# Interface mutations in a minibinder against Synpcc7942_0464

The target was the nucleoid-associated protein Synpcc7942_0464 from Synechococcus elongatus: MAGKGFGFSLGKMKELADAFKKAQQVQEGAKQVQEDLNNMEIEGQAQGGLVKVWVSGNQEPLRAEIAPEALNEGAEVLSELVAAAMKDAYQKSTAAMKEKMEALTAGLGIPGL

The starting design was a minibinder of 69 residues: MSELERNVRELREYLDRRIREYLRRSPDSIMVPAYYIVRNALDRAAAGLPPEAISPEEARRRARELFGR

A model of the two together, with the target as the first chain:
């Protein structure tokens, strides 16, 4: 318990302090990543931009655009273009999330996040 | 009715059906505001108006006003 036991306990406390510090760094980094993703505008599109959909990096829908010339394509084609543009936007948003998280873990030296 | 007007009406009916289905079965789904922003873009394009950015919360609110809660 005295100096000898205290030396062993001190080494354990250093391990815990280091682990807590790394956890704080991950938490702070995750908050920044979340803010960055919220501020992104990611464009998905179909057929050369006849339909475009924008989402945030957190997959929140922001706006859409239908080119006036697209209105001549008929409702079935337009419906397919809408679905394709939505899919493209959400796939890009998922990729952005993955890239941001991978960059966070690489910068913190945390493998495999 | 012109072909353009018919295309707009038919697409709006499709989008409205999708919004109502999601509001009934999965009201918290992100597809509710997603279909609404496309519906809004359709109506603005048909009217010759520029696109409008709508927050997801506002889009969900407007969808609920049109079709239910």
């Amino acid at each position: 318990m005295a100096g000898k036991g205290f030396g062993f306990s001190l080494g354990k406390m250093k391990e815990l302090a280091d682990a807590f510090k790394k956890a704080q760094q991950v938490q702070e980094g995750a908050k920044q990543v979340q803010e960055d993703l919220n501020n992104m505008e990611i464009e998905g599109q179909a057929q050369g931009g006849l339909v475009k959909v924008w989402v945030s990096g957190n997959q929140e829908p922001l706006r859409a655009e239908i080119a006036p010339e697209a209105l001549n394509e008929g409702a079935e084609v337009l419906s397919e273009l809408v679905a394709a543009a939505m899919k493209d936007a959400y796939q890009k948003s998922t990729a952005a999330m993955k890239e941001k998280m991978e960059a966070l873990t690489a910068g913190l030296g945390i493998p495999g996040l | 009715m012109s072909e353009l007007e018919r295309n707009v009406r038919e697409l709006r009916e499709y989008l409205d059906r999708r919004i109502r289905e999601y509001l009934r079965r999965s009201p918290d789904s992100i597809m509710v505001p997603a279909y609404y922003i496309v519906r809004n873009a359709l109506d603005r394009a048909a009217a010759g108006l520029p696109p409008e950015a709508i927050s997801p919360e506002e889009a969900r609110r407007r969808a609920r006003e049109l079709f239910g809660r």

The site on the target comprised a loop (Q59 to P61), a strand (L62 to I66), a short helix and turn (P68 to G74), and a longer helix bearing L78, V82, M86 and Y90. It offered both nonpolar side chains and backbone groups able to form hydrogen bonds. All structures and changes in binding were computed, not measured in the laboratory. Mutations were made only in the binder, each mutant being built on the best design so far and compared with it.

## Y35->L

Y35, in the binder's second helix, had no assignable partner because the starting design could not be placed reliably on the target. Leucine was predicted to be deleterious and was not kept. The mutant's placement was also uncertain, so no contact explained the difference.

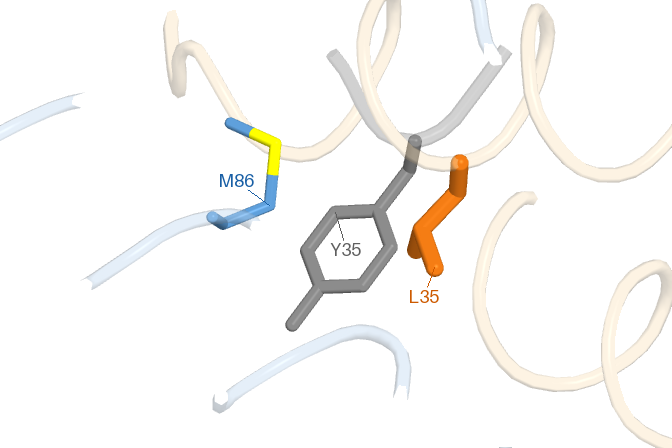
Y35->L near target M86, with the old side chain in gray, the new one in orange and target residues in blue. These views use one predicted model apiece and draw its polar contacts as dashes; the text follows the consensus of the predictions, so the two can differ.

## L4->R

L4, in the first helix, likewise had no defined contacts. With arginine there, the design was predicted to bind far better. It now adopted a well-defined position, in which R4 hydrogen-bonded to the backbone of target P68 and lay against L71. Arginine can donate hydrogen bonds from its tip while its long stem covers nonpolar surface, a combination that may have anchored the helix. This mutant became the best design so far.

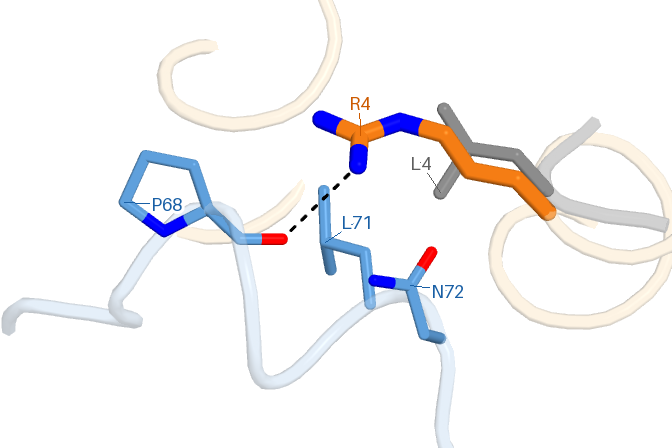
L4->R with target P68, L71 and N72.

## I54->L/P56->K

The loop residue I54 shared a backbone hydrogen bond with target L62, and P56, in the third helix, rested on target E60. The double mutation was predicted to be strongly deleterious. L54 kept the backbone bond, while K56 touched target E60 and P61 and hydrogen-bonded to E60 through its own backbone. However, binder A34 and A45 parted from target P61 and I66, respectively. The second helix may have shifted unfavorably, despite new contacts elsewhere.

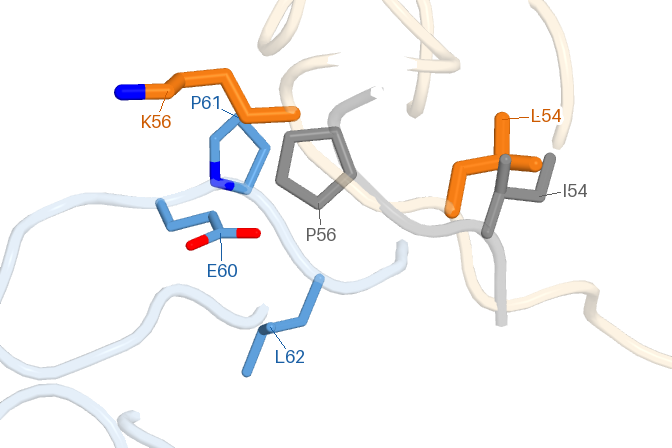
I54->L/P56->K with target E60, P61 and L62.

## M31->A

M31, in the second helix, only grazed target M86. The alanine mutant was predicted to bind worse. A31 made no consistent contact, and the distant R4 lost its hydrogen bond to target P68, suggesting that methionine helped to orient the binder.

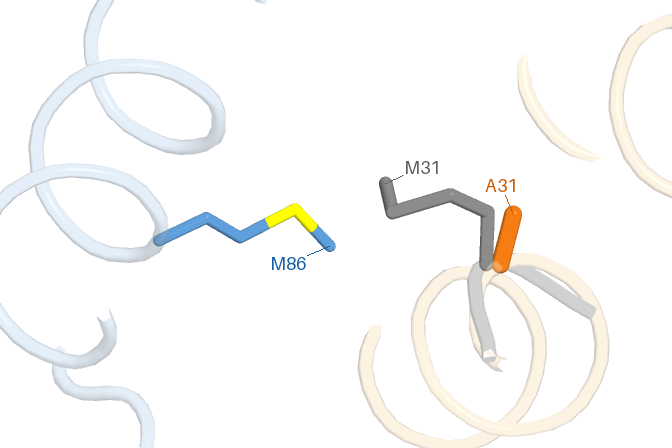
M31->A beside target M86.

## N7->F

From the first helix, N7 hydrogen-bonded to the backbone of target L71, N72 and E73. Phenylalanine was predicted to be highly deleterious, leaving no reliable binding position. Its ring cannot replace the hydrogen bonds of an amide and was probably too bulky for this turn.

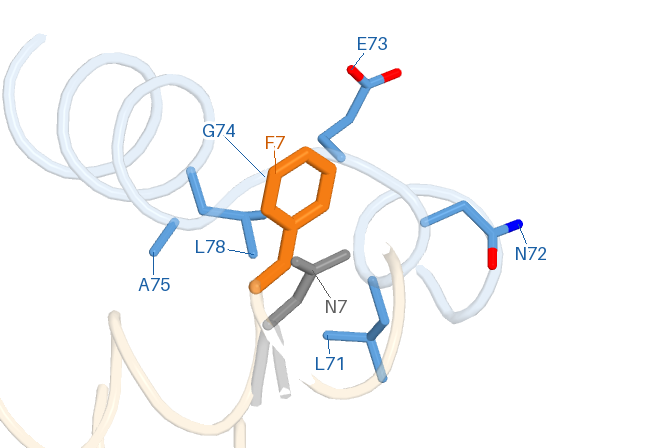
N7->F laid onto the earlier design's pose, with target L71 to A75 and L78.

## Y35->V

In the best design so far, Y35 lay against target M86. Predicted binding was far worse with valine. V35 had no steady partner, and binder P56 lost target E60, although A41 gained target I66. Valine probably lacked the necessary reach, and its branching near the backbone also suits helices poorly.

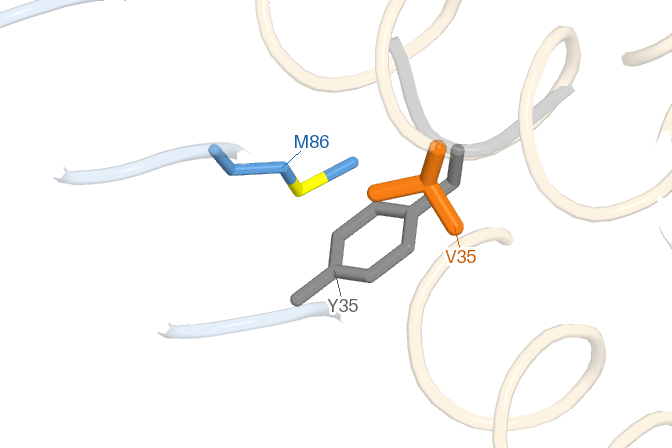
Y35->V beside target M86.

## P33->A/Y35->R

P33 and Y35, both in the second helix, contacted target P61 and M86, respectively. Replacing them together was predicted to be strongly deleterious. R35 still reached M86, but A33 only brushed P61, and binder I30 lost target Q59. Looser packing on the target loop or a charge beside methionine could each have contributed.

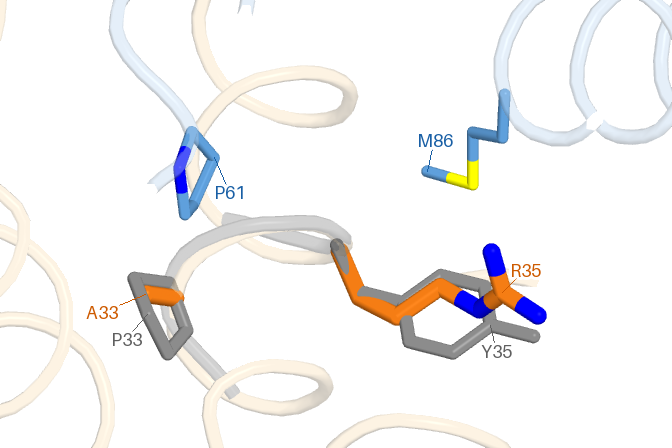
P33->A/Y35->R with target P61 and M86.

## L11->P/V38->I

L11, in the first helix, sat against target L78 and S79, while V38, in the second, met target V82. The mutant was predicted to bind far worse and could not be placed with confidence. Proline within a helix breaks backbone hydrogen bonding, making it a plausible cause, although this mutant did not separate the two changes.

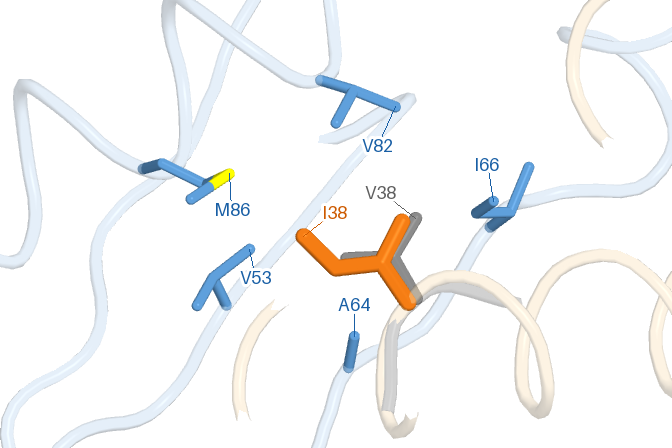
V38->I with target V53, A64, I66, V82 and M86.

## P33->S/A45->I

Toward opposite ends of the second helix, P33 touched target P61 and A45 touched target I66. This pair of mutations was predicted to be highly deleterious, and no dependable arrangement of the complex emerged. Serine may have weakened the nonpolar contact between the prolines, or isoleucine may have crowded the end of the target strand.

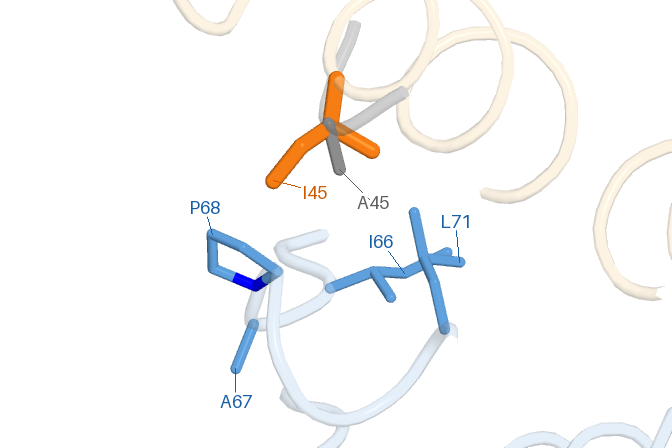
A45->I with target I66, A67, P68 and L71.

## A41->V

A41 faced target A64 and E65 from the second helix. With valine alone substituted, the design was predicted to bind far worse. Its position on the target became uncertain, suggesting that helix and strand lay too close to admit a branched side chain.

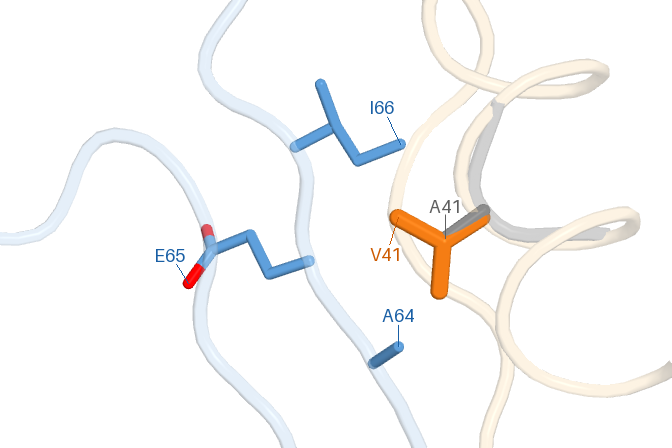
V41 of the A41->V mutant laid onto the earlier design's pose, with target A64, E65 and I66.

## A41->F/P56->L

A41, against target A64 and E65, was next changed together with P56, which contacted target E60. The prediction was strongly deleterious, with no well-defined complex. A phenyl ring would be expected to aggravate the crowding inferred for valine, though the loss of proline may also have mattered.

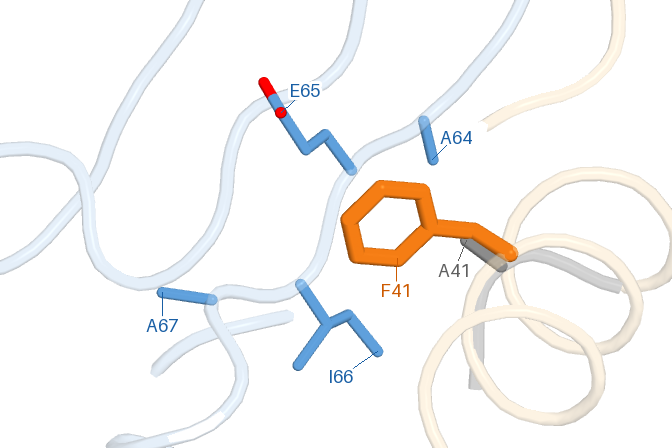
A41->F superposed on the earlier design's pose, with target A64 to A67.

## L11->I/V38->T

Between them, L11 and V38 covered L78, S79 and V82 on the target's longer helix. Although both substitutions preserved size, the mutant was predicted to bind far worse, and its contacts could not be assigned. Isoleucine branches differently from leucine, and threonine brings a hydroxyl to a nonpolar surface. Either could have spoiled the fit.

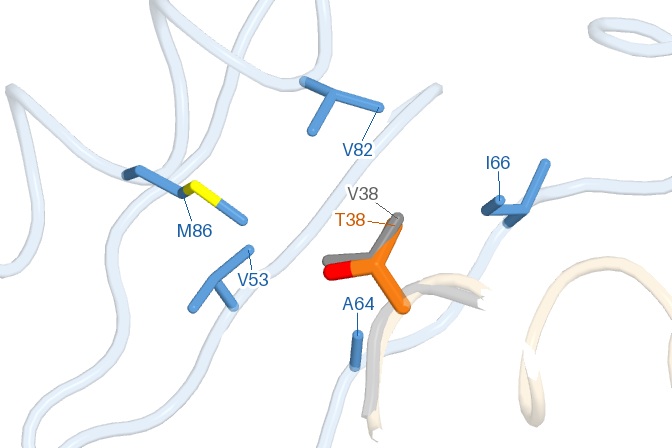
V38->T with target V53, A64, I66, V82 and M86.

## E10->D/A34->V

E10, in the first helix, made glancing contact with target A75, and A34, in the second, rested on target P61. The combination was predicted to be highly deleterious, leaving the binder without a settled position. Valine may have been too large beside P61, while aspartate favors helices less than glutamate does.

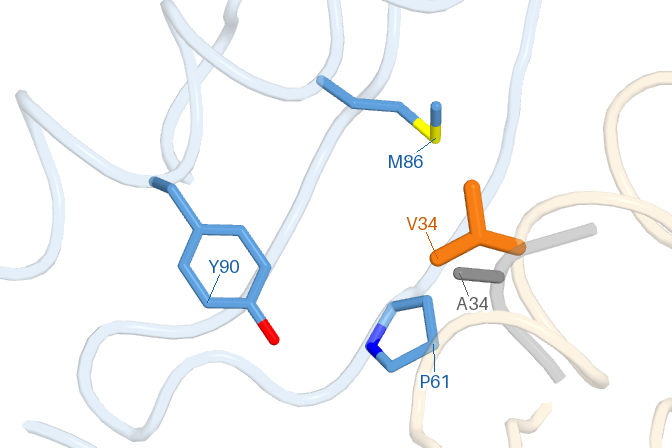
A34->V with target P61, M86 and Y90.

## V38->I/I54->K

V38 contacted target V82, and I54 was paired through its backbone with target L62. These mutations were predicted to be neutral and were not carried forward. I38 reached target V53 and M86 as well as V82, while binder M31 replaced Y35 against M86. K54 retained the backbone bond, which requires no particular side chain. The added packing brought no net gain, but the apparent tolerance of isoleucine pointed to proline as the main liability in L11->P/V38->I.

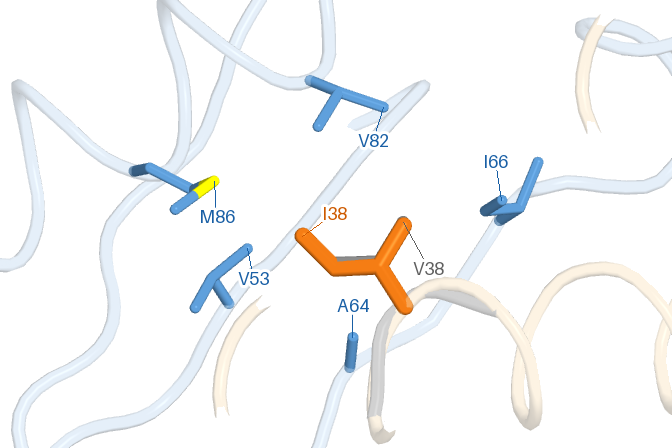
V38->I among target V53, A64, I66, V82 and M86.

## I37->V/V38->E

In the second helix, I37 spanned target P61, R63 and A64, and its neighbor V38 met target V82. The mutant was predicted to bind worse. V37 no longer reached P61, E38 remained on V82, and binder N7 lost its packing against target E73. Both reduced coverage and a carboxylate on a nonpolar patch were plausible costs.

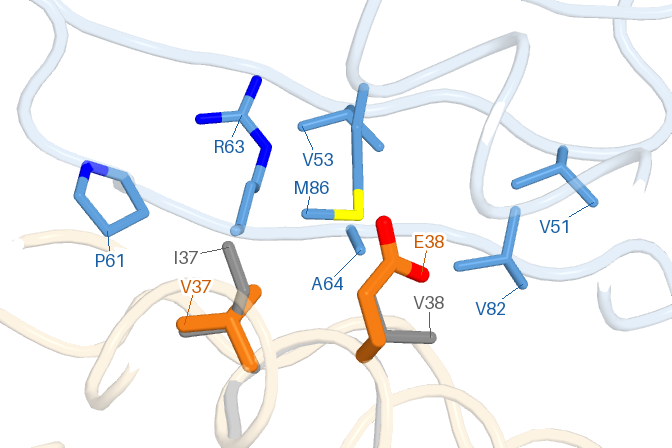
I37->V/V38->E with target residues including P61, R63, A64 and V82.

## I30->P

I30, early in the second helix, lay across target Q59 and P61. Proline was predicted to be deleterious. It only skimmed target P61 and Y90, probably because its compact ring could not cover the loop as isoleucine had.

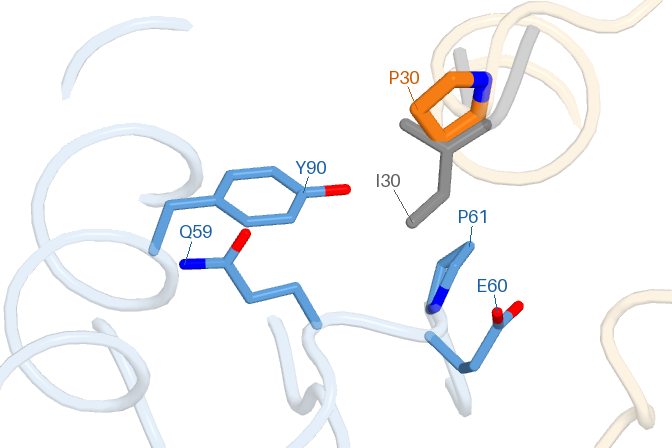
I30->P with target Q59, E60, P61 and Y90.

## L11->T/A41->M

L11 contacted L78 and S79 on the target helix, and A41 contacted A64 and E65 on the target strand. Far worse binding was predicted for the mutant, which had no trustworthy placement. Methionine fitted the pattern of crowding at position 41, but the shorter, polar threonine may also have weakened packing on L78.

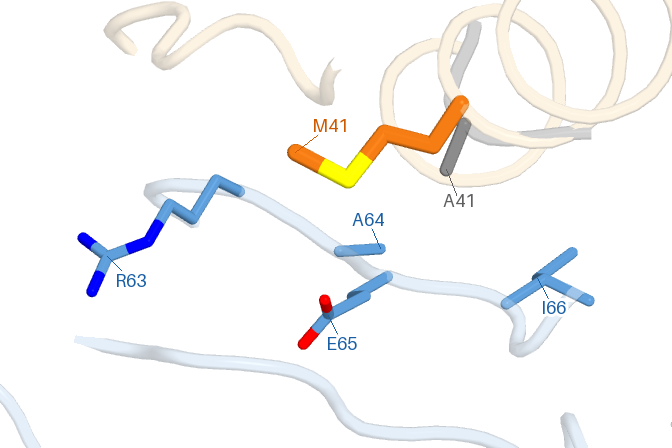
A41->M laid onto the earlier design's pose, with target R63 to I66.

## A45->T/P51->S

A45 touched target I66, and P51, in the following loop, lay against target E65. Together the mutations were predicted to be beneficial. T45 hydrogen-bonded to the backbone of target I66 and packed against P68 and L71, while S51 kept the contact with E65 and added a hydrogen bond to it. Small hydroxyl-bearing side chains apparently satisfied polar groups along the strand without crowding it, although neither could be credited alone. Both joined R4 in the best design so far.

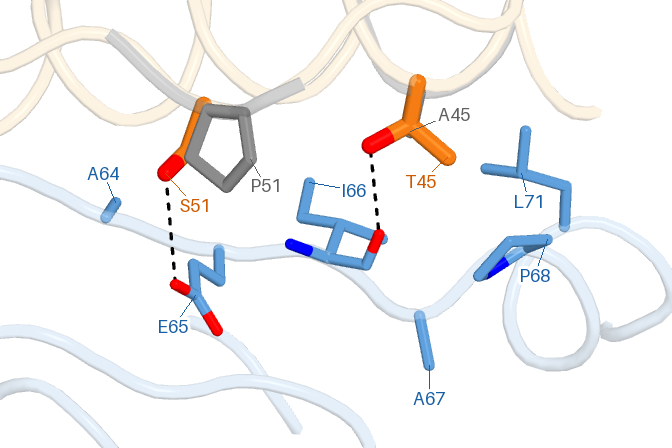
A45->T/P51->S with target A64 to P68 and L71.

## N7->L/L42->Y

N7 still hydrogen-bonded to the backbone of target L71, N72 and E73, and L42, in the second helix, contacted target I66. This mutant was predicted to bind far worse and was discarded. It could not be positioned reliably. Leucine, like phenylalanine before it, lacks the amide of N7, though the larger tyrosine may also have clashed near I66.

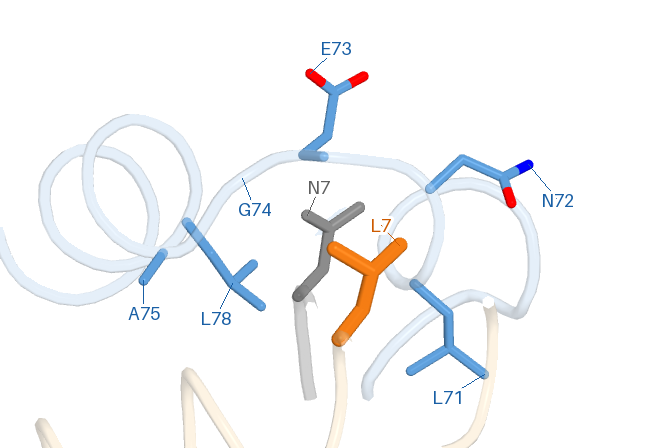
N7->L with target L71 to A75 and L78.

## L4->R/A45->T/P51->S

The best design overall carried L4->R/A45->T/P51->S: MSERERNVRELREYLDRRIREYLRRSPDSIMVPAYYIVRNALDRTAAGLPSEAISPEEARRRARELFGR

It was predicted to bind far better than the starting design, and its interface was modelled with confidence.

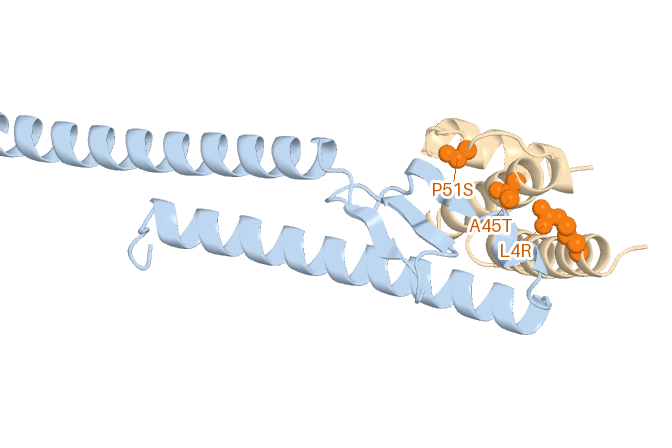
The whole final complex, with the target in pale blue, the binder in pale orange and side chains that differ from the start as orange spheres.

## What the target wants from a binder

The predictions favored hydrogen bonds to the target's backbone: from arginine at binder position 4 to P68, from asparagine at 7 to the turn at L71 to E73, and from threonine at 45 to I66. The last was favored in combination with serine at 51, which bonded to target E65. Position 54 paired with target L62 through its backbone, whether it held isoleucine, leucine or lysine.

Alongside these polar anchors, they favored closely fitted nonpolar packing. Binder L11, Y35 and V38 covered target L78, M86 and V82, respectively, with isoleucine apparently tolerated at 38 and methionine preferred to alanine at 31. Binder I30, P33, A34 and I37 surrounded the target's Q59 to P61 loop, and binder L42 met target I66.

The clearest changes to avoid were enlarging A41 and replacing N7 with a nonpolar residue, since every mutant containing either was predicted to bind far worse. Shortening the side chain at 30, 31 or 35 was also disfavored. Evidence from double mutants alone argued, less firmly, against replacing L11 or putting a polar or charged residue at 38.